Biochemist: What are we starting from, and how does it sit?

The target is orotate phosphoribosyltransferase: MQEYQRAFIKLAMHKDVLRFGMFTLKSGRKSPYFFNAGLFQDGLALSALGKCYAETIQKSGIEYDVIFGPAYKGIPIATATTMQLHDQFHVNKPWCFNRKEAKEHGEGGSLVGAHLRGKRVLIIDDVITAGTAIREVMAILQTEGAIPAGIVVALDRQERGATGELSAIQEVVQQYRIPVLSIIKLDHVVEYLHERGGHDELVSAISGYRAKYGAKDLDDWIADGA

The binder is a nanobody: QVQLVESGGGLVQPGGSLRLSCAASGFTFSEYFMNWVRQPPGKGLEWVSGISGDEENKVYADSVEGRFTIIRDNDKKMVYLQMTSLKTEDTAVYYCAKDDDDDGYQSPEFLDHEGQGTQVTVSS

Predicted structure:
């Protein structure tokens, strides 16, 4: 685990972005942890978050033209990330986002920001659990004549979908043949809890949850010929 | 403008049944995960149940599972909570809540409710 990843987990716990307990997911699963990057709600936290996304993107070497932030949580994440790409790495990329309510208000202007036609688009979001939001974004990109370049999330839950052995992330990689990057994965959270000590019950709860719902590590899955 | 209007509450004896309704307007109803939350007397909000836009996922708090059924009608922009085997502990103001995030989480402290709610009182 790299130092910026450790710092990210520490900040996420401090800001109650990463919490532990019992949480019912929209899938119906009882998760021992909660993660919501939308709770990075002040200037210091959002700046640090954007730096983590920017560092993850730059270390990957991924090529793209525009950053897309799906409404609503993706919007502040995408803007913070574009600012930090410029400030930390001298990379000046435009952003774009969608309006959730465009269908109710007529046709024009469902997107705000850069034009997407012919552009390689990097999608930014906090997590992928069911893949529904990503498929909606892929449909938007297809309509606009854009090229999906990849996806960056804050946390890879390393968790299988409802039907089968693949995670939503693995299904997206398989279906769209694009990279998916994460700042951290659930393995990193477990590693951090071990380093801190005194979290044995929580580590056990996460281990039990992963025994029921875990998916193969994304990089291992890709290396095995995915 | 987003509006959520709850109805169907009332006074009922333990073991009785009620059906709550929530009429939604001002947004594309079928695209959003919808929730019921409740506030017992003198306590904070408690998540009760949720249902996905496509109706394929219905989820319940442990305290109500097996007794309550969440239903939605996307054509009428309605969500319902069918309550059976009511207990005195179910006494609360019940609110309908739209979930703006399709991120896989719900927690009562992060769900916004917009309506006035509907009172359910379970008493002998």
């Amino acid at each position: 685990m790299q130092e910026y990843q450790r710092a990210f987990i520490k900040l996420a716990m401090h800001k109650d972005v990463l919490r532990f307990g019992m949480f019912t997911l929209k899938s119906g699963r009882k998760s021992p942890y909660f993660f919501n990057a939308g709770l990075f709600q002040d200037g210091l936290a959002l700046s640090a978050l954007g730096k983590c996304y920017a560092e993850t993107i730059q270390k990957s070497g991924i090529e793209y033209d525009v950053i897309f932030g799906p409404a609503y949580k993706g919007i502040p994440i995408a803007t913070a990330t574009t600012m930090q790409l410029h400030d930390q790495f001298h990379v000046n990329k435009p952003w774009c986002f969608n309006r959730k309510e465009a269908k109710e208000h007529g046709e024009g202007g469902s997107l705000v920001g850069a034009h997407l036609r012919g552009k390689r688009v990097l999608i930014i979001d906090d997590v992928i659990t069911a893949g529904t939001a990503i498929r909606e974004v892929m449909a938007i990109l297809q309509t606009e004549g854009a090229i999906p370049a990849g996806i960056v999330v804050a946390l890879d839950r390393q968790e299988r979908g409802a039907t089968g052995e693949l995670s939503a992330i693995q299904e997206v990689v398989q279906q769209y043949r694009i990279p998916v990057l994460s700042i951290i994965k659930l393995d990193h959270v477990v590693e951090y809890l071990h380093e801190r000590g005194g979290h044995d019950e929580l580590v056990s709860a996460i281990s039990g949850y992963r025994a029921k719902y875990g998916a193969k590590d994304l990089d291992d899955w890709i290396a095995d010929g995915a | 403008q987003v509006q959520l209007v709850e109805s169907g509450g009332g006074l009922v004896q333990p073991g009785g049944s009620l059906r709550l309704s929530c009429a939604a307007s001002g947004f594309t109803f079928s695209e959003y995960f919808m929730n019921w939350v409740r506030q017992p007397p003198g306590k904070g909000l408690e998540w009760v149940s949720g249902i996905s836009g496509d109706e394929e996922n219905k989820v319940y708090a442990d305290s109500v599972e097996g007794r309550f059924t969440i239903i939605r009608d996307n054509d009428k922009k309605m969500v319902y909570l069918q309550m059976t085997s009511l207990k005195t502990e179910d006494t609360a103001v019940y609110y309908c809540a739209k979930d703006d995030d399709d991120d896989g989480y719900q927690s009562p402290e992060f769900l916004d409710h917009e309506g006035q709610g509907t009172q359910v009182t379970v008493s002998s």

Structural biologist: At first it has no reliable placement on the target. All structures and effects here are computed predictions, not measurements. Numbering runs sequentially along each chain, without an antibody scheme.

Biochemist: Is binding preserved with Gly53→Arg in the nanobody?

Structural biologist: Preserved and improved, in the prediction, so this becomes the working design. The nanobody now settles into a pose, with Arg53 against target Thr132. The long side chain probably reaches a helix that glycine cannot.

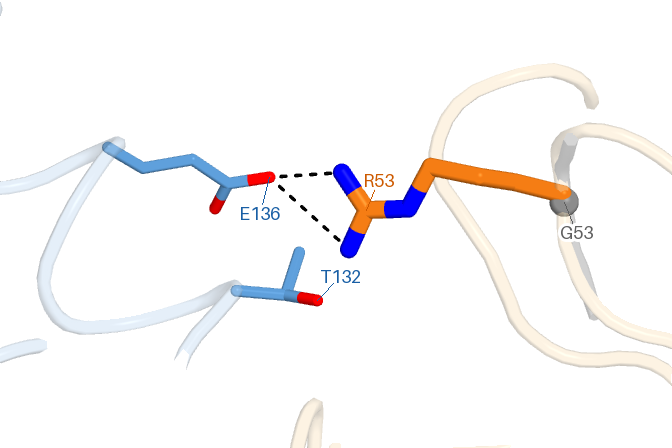
Gly53→Arg near target Thr132 and Glu136, with the old residue gray, the new orange and the target blue. Throughout, dashed lines are the polar contacts of just the one model drawn; only those that persist from model to model count as bonds in the text.

Biochemist: Does Asp100→Leu + Asp103→Met bind more tightly than the working design?

Structural biologist: No, predicted binding is far weaker, and both mutations are dropped. Binder Asp100 grazes target Tyr72 and Lys100, and binder Asp103 grazes target Lys26 and the Thr129 loop. With both made hydrophobic, the pose becomes uncertain, perhaps because negative charge suits those lysines.

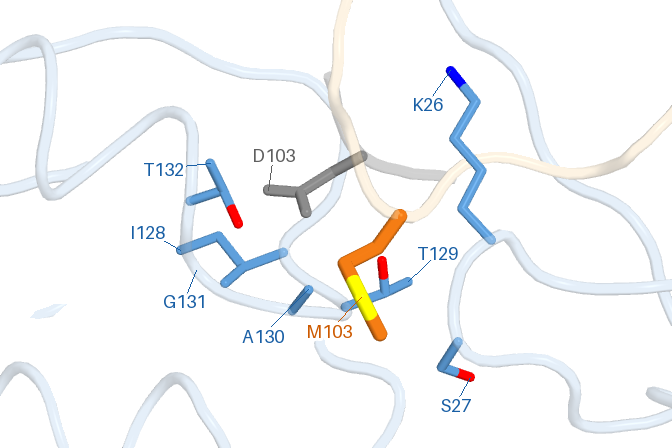
Asp103→Met laid onto the earlier pose, near target Lys26, Thr129 and Ala130.

Biochemist: Would Gln106→Val be expected to raise or lower binding?

Structural biologist: Raise it, the prediction says, and it stays. Either residue rests against target Thr24 and Lys26 and makes a backbone-to-backbone hydrogen bond with Thr24. The contacts don't explain the gain, though a β-branched valine may favor an extended backbone suited to that pairing.

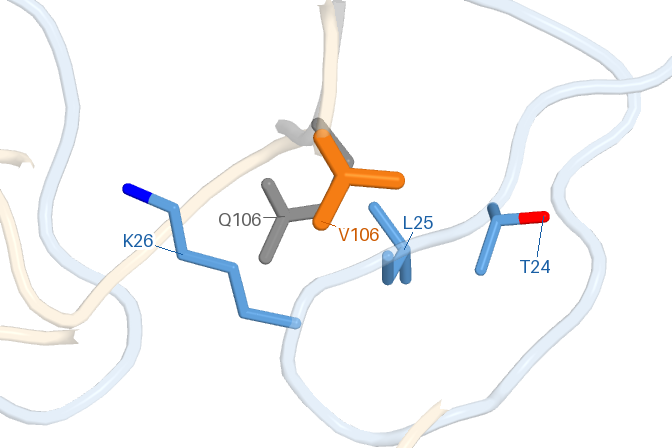
Gln106→Val beside target Thr24, Leu25 and Lys26.

Biochemist: Is binding preserved with Arg53→Thr + Asp99→Glu?

Structural biologist: No, it's predicted to fall, so neither stays. Binder Glu99 keeps the salt bridge to target Lys26, but Thr53 loses target Thr132. Contacts also shift elsewhere: binder Asp103 trades hydrogen bonds with target Thr129 and Ala130 for one with Asn36. Either mutation could be responsible.

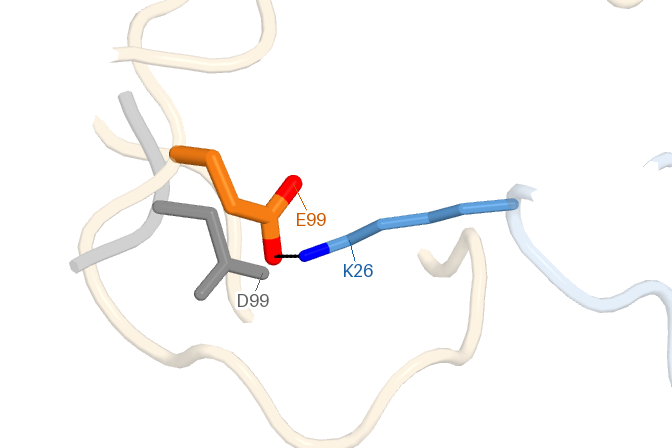
Asp99→Glu beside target Lys26.

Biochemist: Does Asp103→Ser + Gly104→Asp bind more tightly?

Structural biologist: Yes, it's modelled as tighter, and both carry forward. The two positions keep their backbone hydrogen bonds to target Lys26, while contact with target Thr129 passes from 103 to 104. Binder Asp102 also gains a salt bridge to target Lys100. Moving the acid along by one residue may seat the loop better.

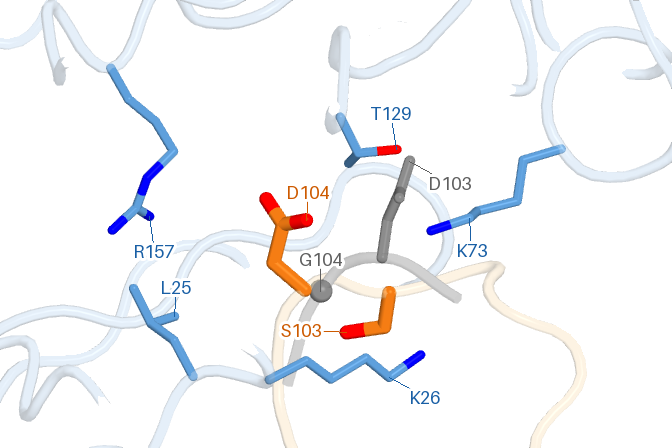
Asp103→Ser + Gly104→Asp near target Lys26 and Thr129, with the old binder laid onto the new pose.

Biochemist: Would Glu31→Ser + Asn57→Thr + Asp100→Lys + Ser107→Gly raise or lower binding?

Structural biologist: It's expected to raise it, and all four are kept. None of these positions does more than brush the target, before or after. Elsewhere, binder Trp47 leaves target Thr24, and binder Tyr105 loses a hydrogen bond to target Tyr33, so the contacts leave the gain unexplained.

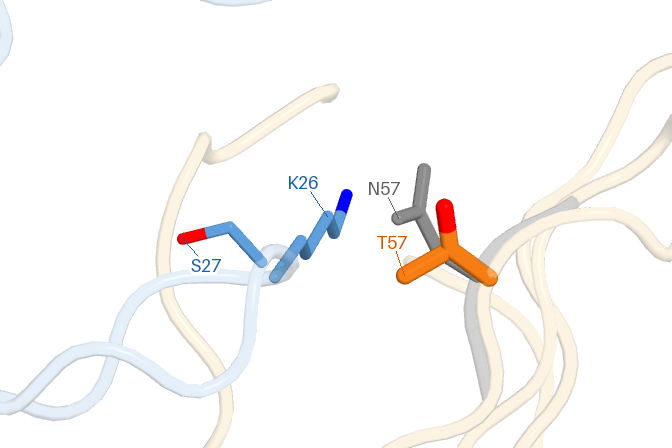
Asn57→Thr near target Lys26 and Ser27, with the old binder laid onto the new pose.

Biochemist: Does binding survive Asp104→Pro?

Structural biologist: It's reduced in the prediction, so Asp104 remains. Proline retains both the backbone bond with target Lys26 and the contact with Thr129. The cost may instead come from its rigid ring, or from losing a negative charge near target Lys73 and Arg157.

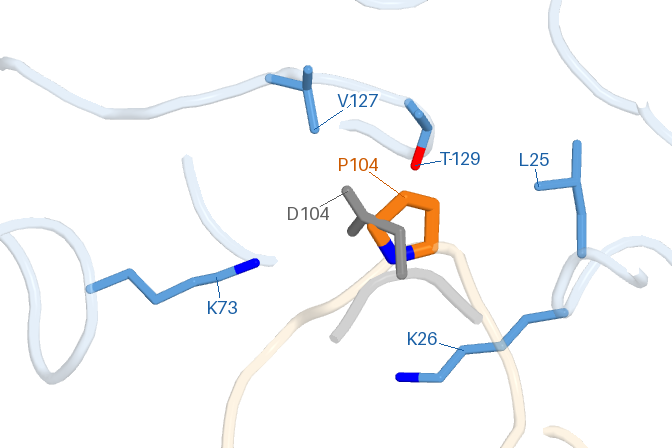
Asp104→Pro among target Lys26, Lys73 and Thr129.

Biochemist: Does Arg53→Ser + Asp54→Glu + Asp99→Pro + Tyr105→Asp tighten binding?

Structural biologist: No, computed binding is far weaker, with no dependable pose, and the set is discarded. In the working design, Arg53 and Asp99 form salt bridges to target Glu136 and Lys26 respectively, while Asp54 only skims target Thr132. Binder Tyr105 nestles against target Phe23, Leu25 and Phe34 and hydrogen-bonds to Arg157 and the Phe35 backbone. A small acid probably suits that hydrophobic patch poorly, but the salt bridges are removed at the same time.

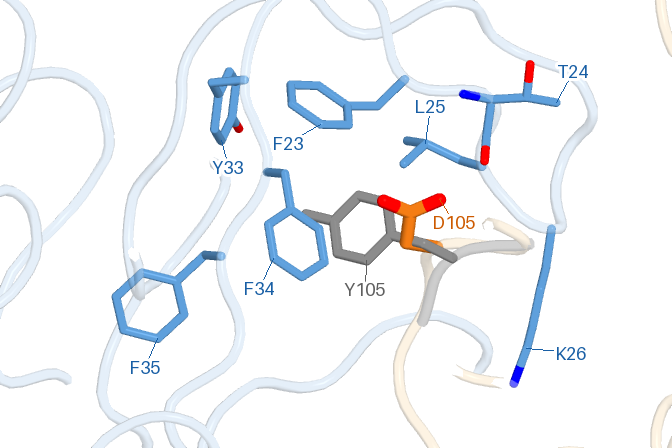
Tyr105→Asp beside target Phe23, Leu25, Phe34 and Phe35.

Biochemist: Should Glu56→Ser raise or lower binding?

Structural biologist: Neither; predicted binding is about the same, and the working design stands. Neither residue makes a lasting contact with the target.

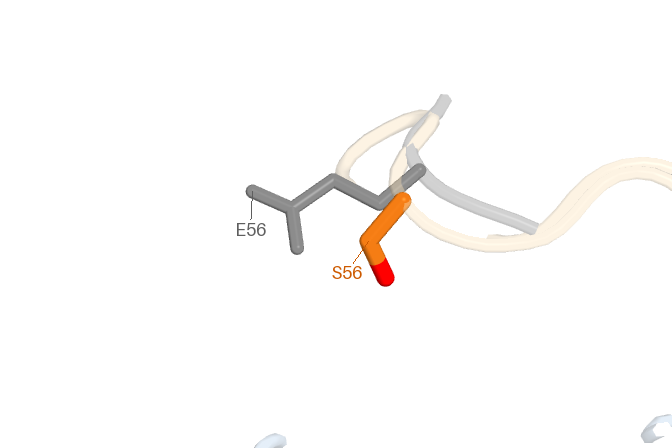
Glu56→Ser, with no target residue close enough to draw.

Biochemist: Is binding preserved with Asp112→Glu?

Structural biologist: Yes, essentially preserved in the prediction, though the mutation isn't adopted. Neither acid engages the target. A salt bridge appears between binder Glu109 and target Arg19, without evident benefit.

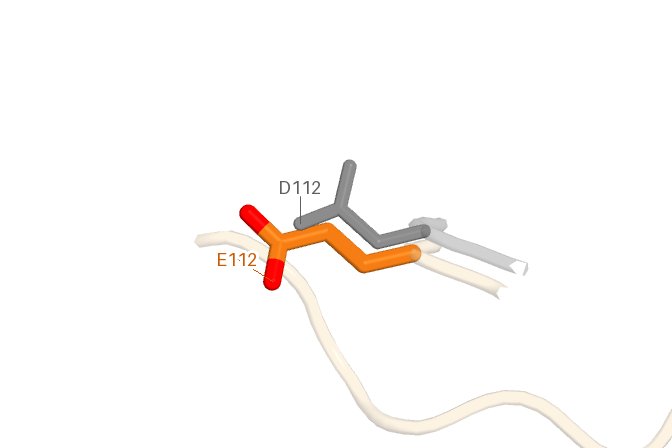
Asp112→Glu, with no target residue within drawing range.

Biochemist: Does Phe27→Leu + Thr28→Arg + Tyr32→Arg + Asp104→Phe bind more tightly?

Structural biologist: No, modelled binding is weaker, and none is kept. Binder Thr28 and Tyr32 both hydrogen-bond to target Glu101, and the arginines lose those bonds despite their complementary charge. Binder Arg53 also loses its salt bridge to target Glu136. Phe104 adds contact with target Leu25 and Arg157, apparently without making up the difference.

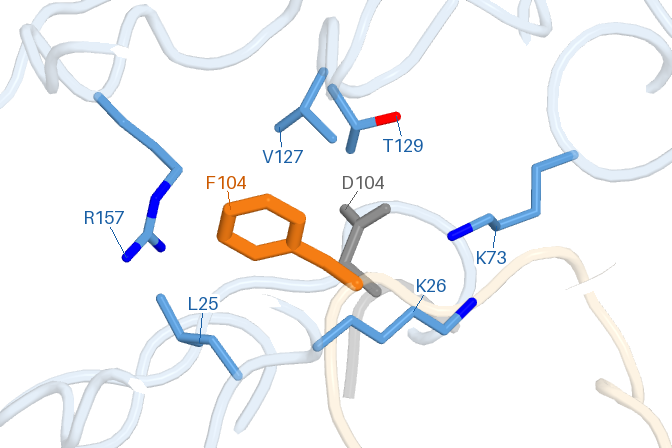
Asp104→Phe among target Leu25, Thr129 and Arg157.

Biochemist: Which way would Ser31→Tyr + Asp102→Gln + Ser103→Gln + Tyr105→Asn move binding?

Structural biologist: Sharply down, by the prediction, so the working design holds. Neutral Gln102 loses the salt bridge to target Lys100 and a hydrogen bond to the target's Tyr72 backbone. Of the tyrosine's partners, Asn105 keeps only target Phe34. Those losses seem the likeliest causes, since position 103 retains its backbone bond and position 31 stays marginal.

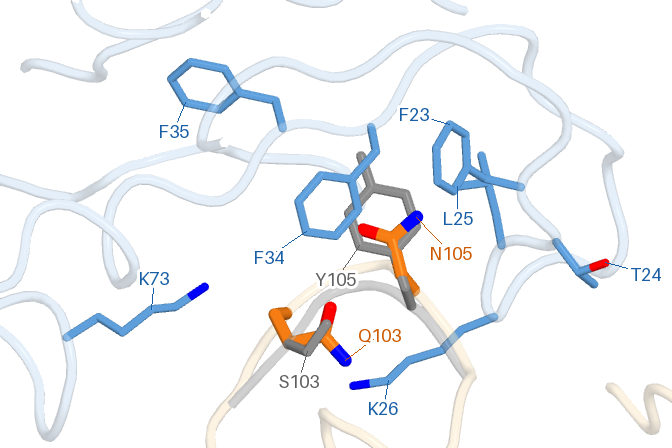
Tyr105→Asn + Ser103→Gln near target Phe23, Leu25, Lys26 and Phe34.

Biochemist: Is binding preserved with Tyr32→His + Phe33→Gln + Val59→Phe + Ser103→Asp?

Structural biologist: No, it's predicted to drop, and these are set aside. Binder Gln33 adds a hydrogen bond to the target's Lys26 backbone, and the bulkier Phe59 reaches target Lys26, Ser27 and Ala162. However, His32 loses target Glu101, binder Asp62 loses target Lys30, and binder Tyr105 loses target Arg157. Those polar links may be worth more than the added contacts.

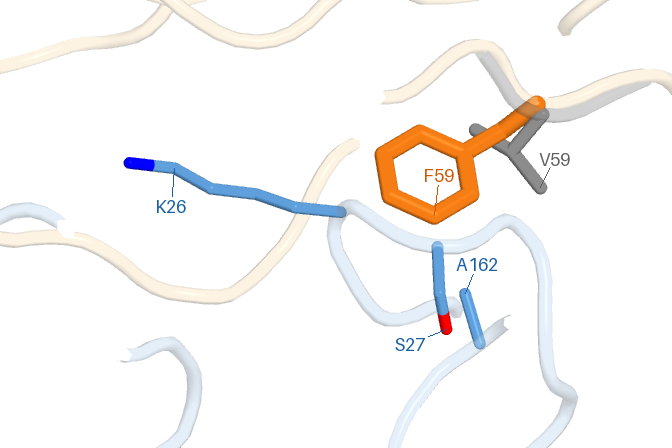
Val59→Phe near target Lys26, Ser27 and Ala162, with the old binder laid onto the new pose.

Biochemist: Does Glu55→Gly + Glu56→Ser bind more tightly?

Structural biologist: No, computed binding is essentially unchanged, so both glutamates stay in this round. Neither position holds on to the target in either version, which probably explains the tolerance.

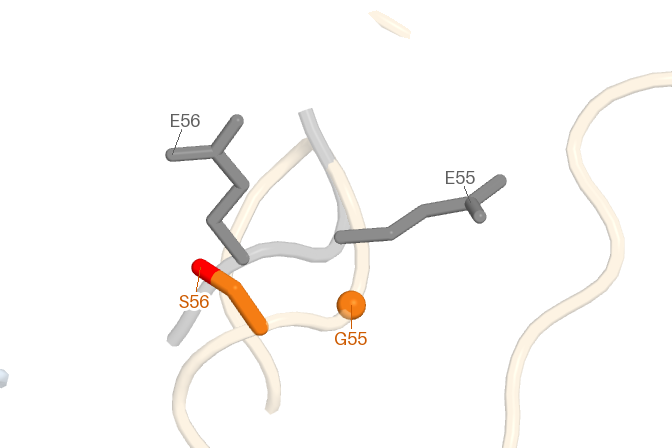
Glu55→Gly + Glu56→Ser, with no target residue near enough to show.

Biochemist: Would Ser52→Thr + Glu56→Ser + Thr57→Ser + Leu111→Val raise or lower binding?

Structural biologist: Raise it, according to the prediction, and all four join the working design. Only position 57 even brushes the target, at Lys26 and Ser27 before and Lys26 afterward. Binder Thr28 gains contact with target Glu104, so the effect may be indirect, and no single mutation can take the credit.

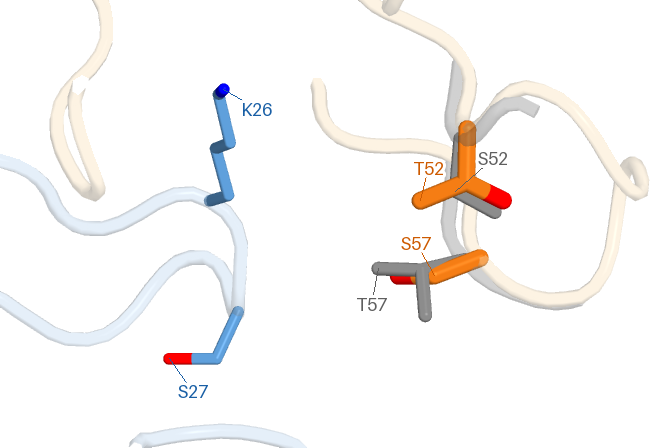
Thr57→Ser + Ser52→Thr near target Lys26 and Ser27.

Biochemist: Is binding preserved with Ser31→Asp + Arg53→Pro + Ser103→Thr + Asp104→Glu?

Structural biologist: No, predicted binding is reduced, and the set is dropped. The longer binder Glu104 reaches target Arg157 for a salt bridge but gives up a hydrogen bond to Thr129. Pro53 loses the salt bridge to target Glu136, and binder Thr28 lets go of target Glu101. Together these losses plausibly outweigh the new pairing.

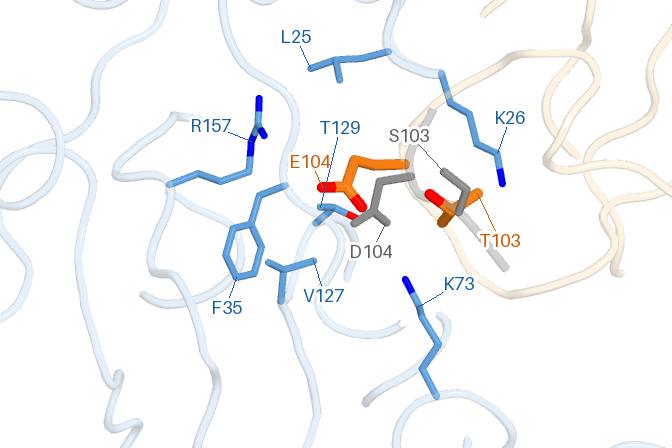
Asp104→Glu + Ser103→Thr near target Lys26, Thr129 and Arg157.

Biochemist: Which design comes out best overall?

Structural biologist: The one carrying Glu31→Ser + Ser52→Thr + Gly53→Arg + Glu56→Ser + Asn57→Ser + Asp100→Lys + Asp103→Ser + Gly104→Asp + Gln106→Val + Ser107→Gly + Leu111→Val. It is predicted to bind far better than the start, with a confidently modelled interface.

Its sequence is: QVQLVESGGGLVQPGGSLRLSCAASGFTFSSYFMNWVRQPPGKGLEWVSGITRDESSKVYADSVEGRFTIIRDNDKKMVYLQMTSLKTEDTAVYYCAKDKDDSDYVGPEFVDHEGQGTQVTVSS

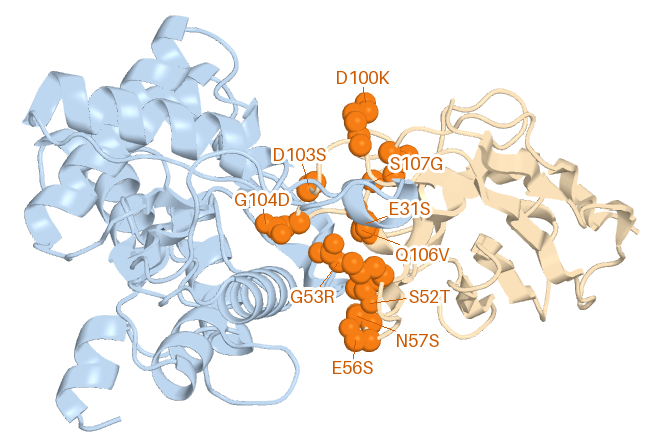
The final complex, with the target pale blue, the binder pale orange and side chains that differ from the start as orange spheres.

Biochemist: So what does this target want from a binder?

Structural biologist: The predictions favor a loop whose backbone, at binder positions 103, 104 and 106, hydrogen-bonds to target Lys26 and Thr24. Single mutations support valine over glutamine at 106, aspartate over proline at 104, and arginine over glycine at 53, where it ends up paired with target Glu136.

The rest is inferred from contacts and combined mutations. The target's Phe23, Leu25 and Phe34 patch appears to want an aromatic like binder Tyr105, with binder Phe110 also against Phe34. Binder acids at 62, 99 and 102 meet target Lys30, Lys26 and Lys100 respectively. A hydrogen-bonding residue like binder Thr28 suits target Glu101, and binder Lys77 pairs with target Glu104.

The predictions disfavor sets that put a small polar residue at binder position 105, make 100 and 103 both hydrophobic, remove Arg53, or break the hydrogen bonds to target Glu101, even when new contacts form elsewhere.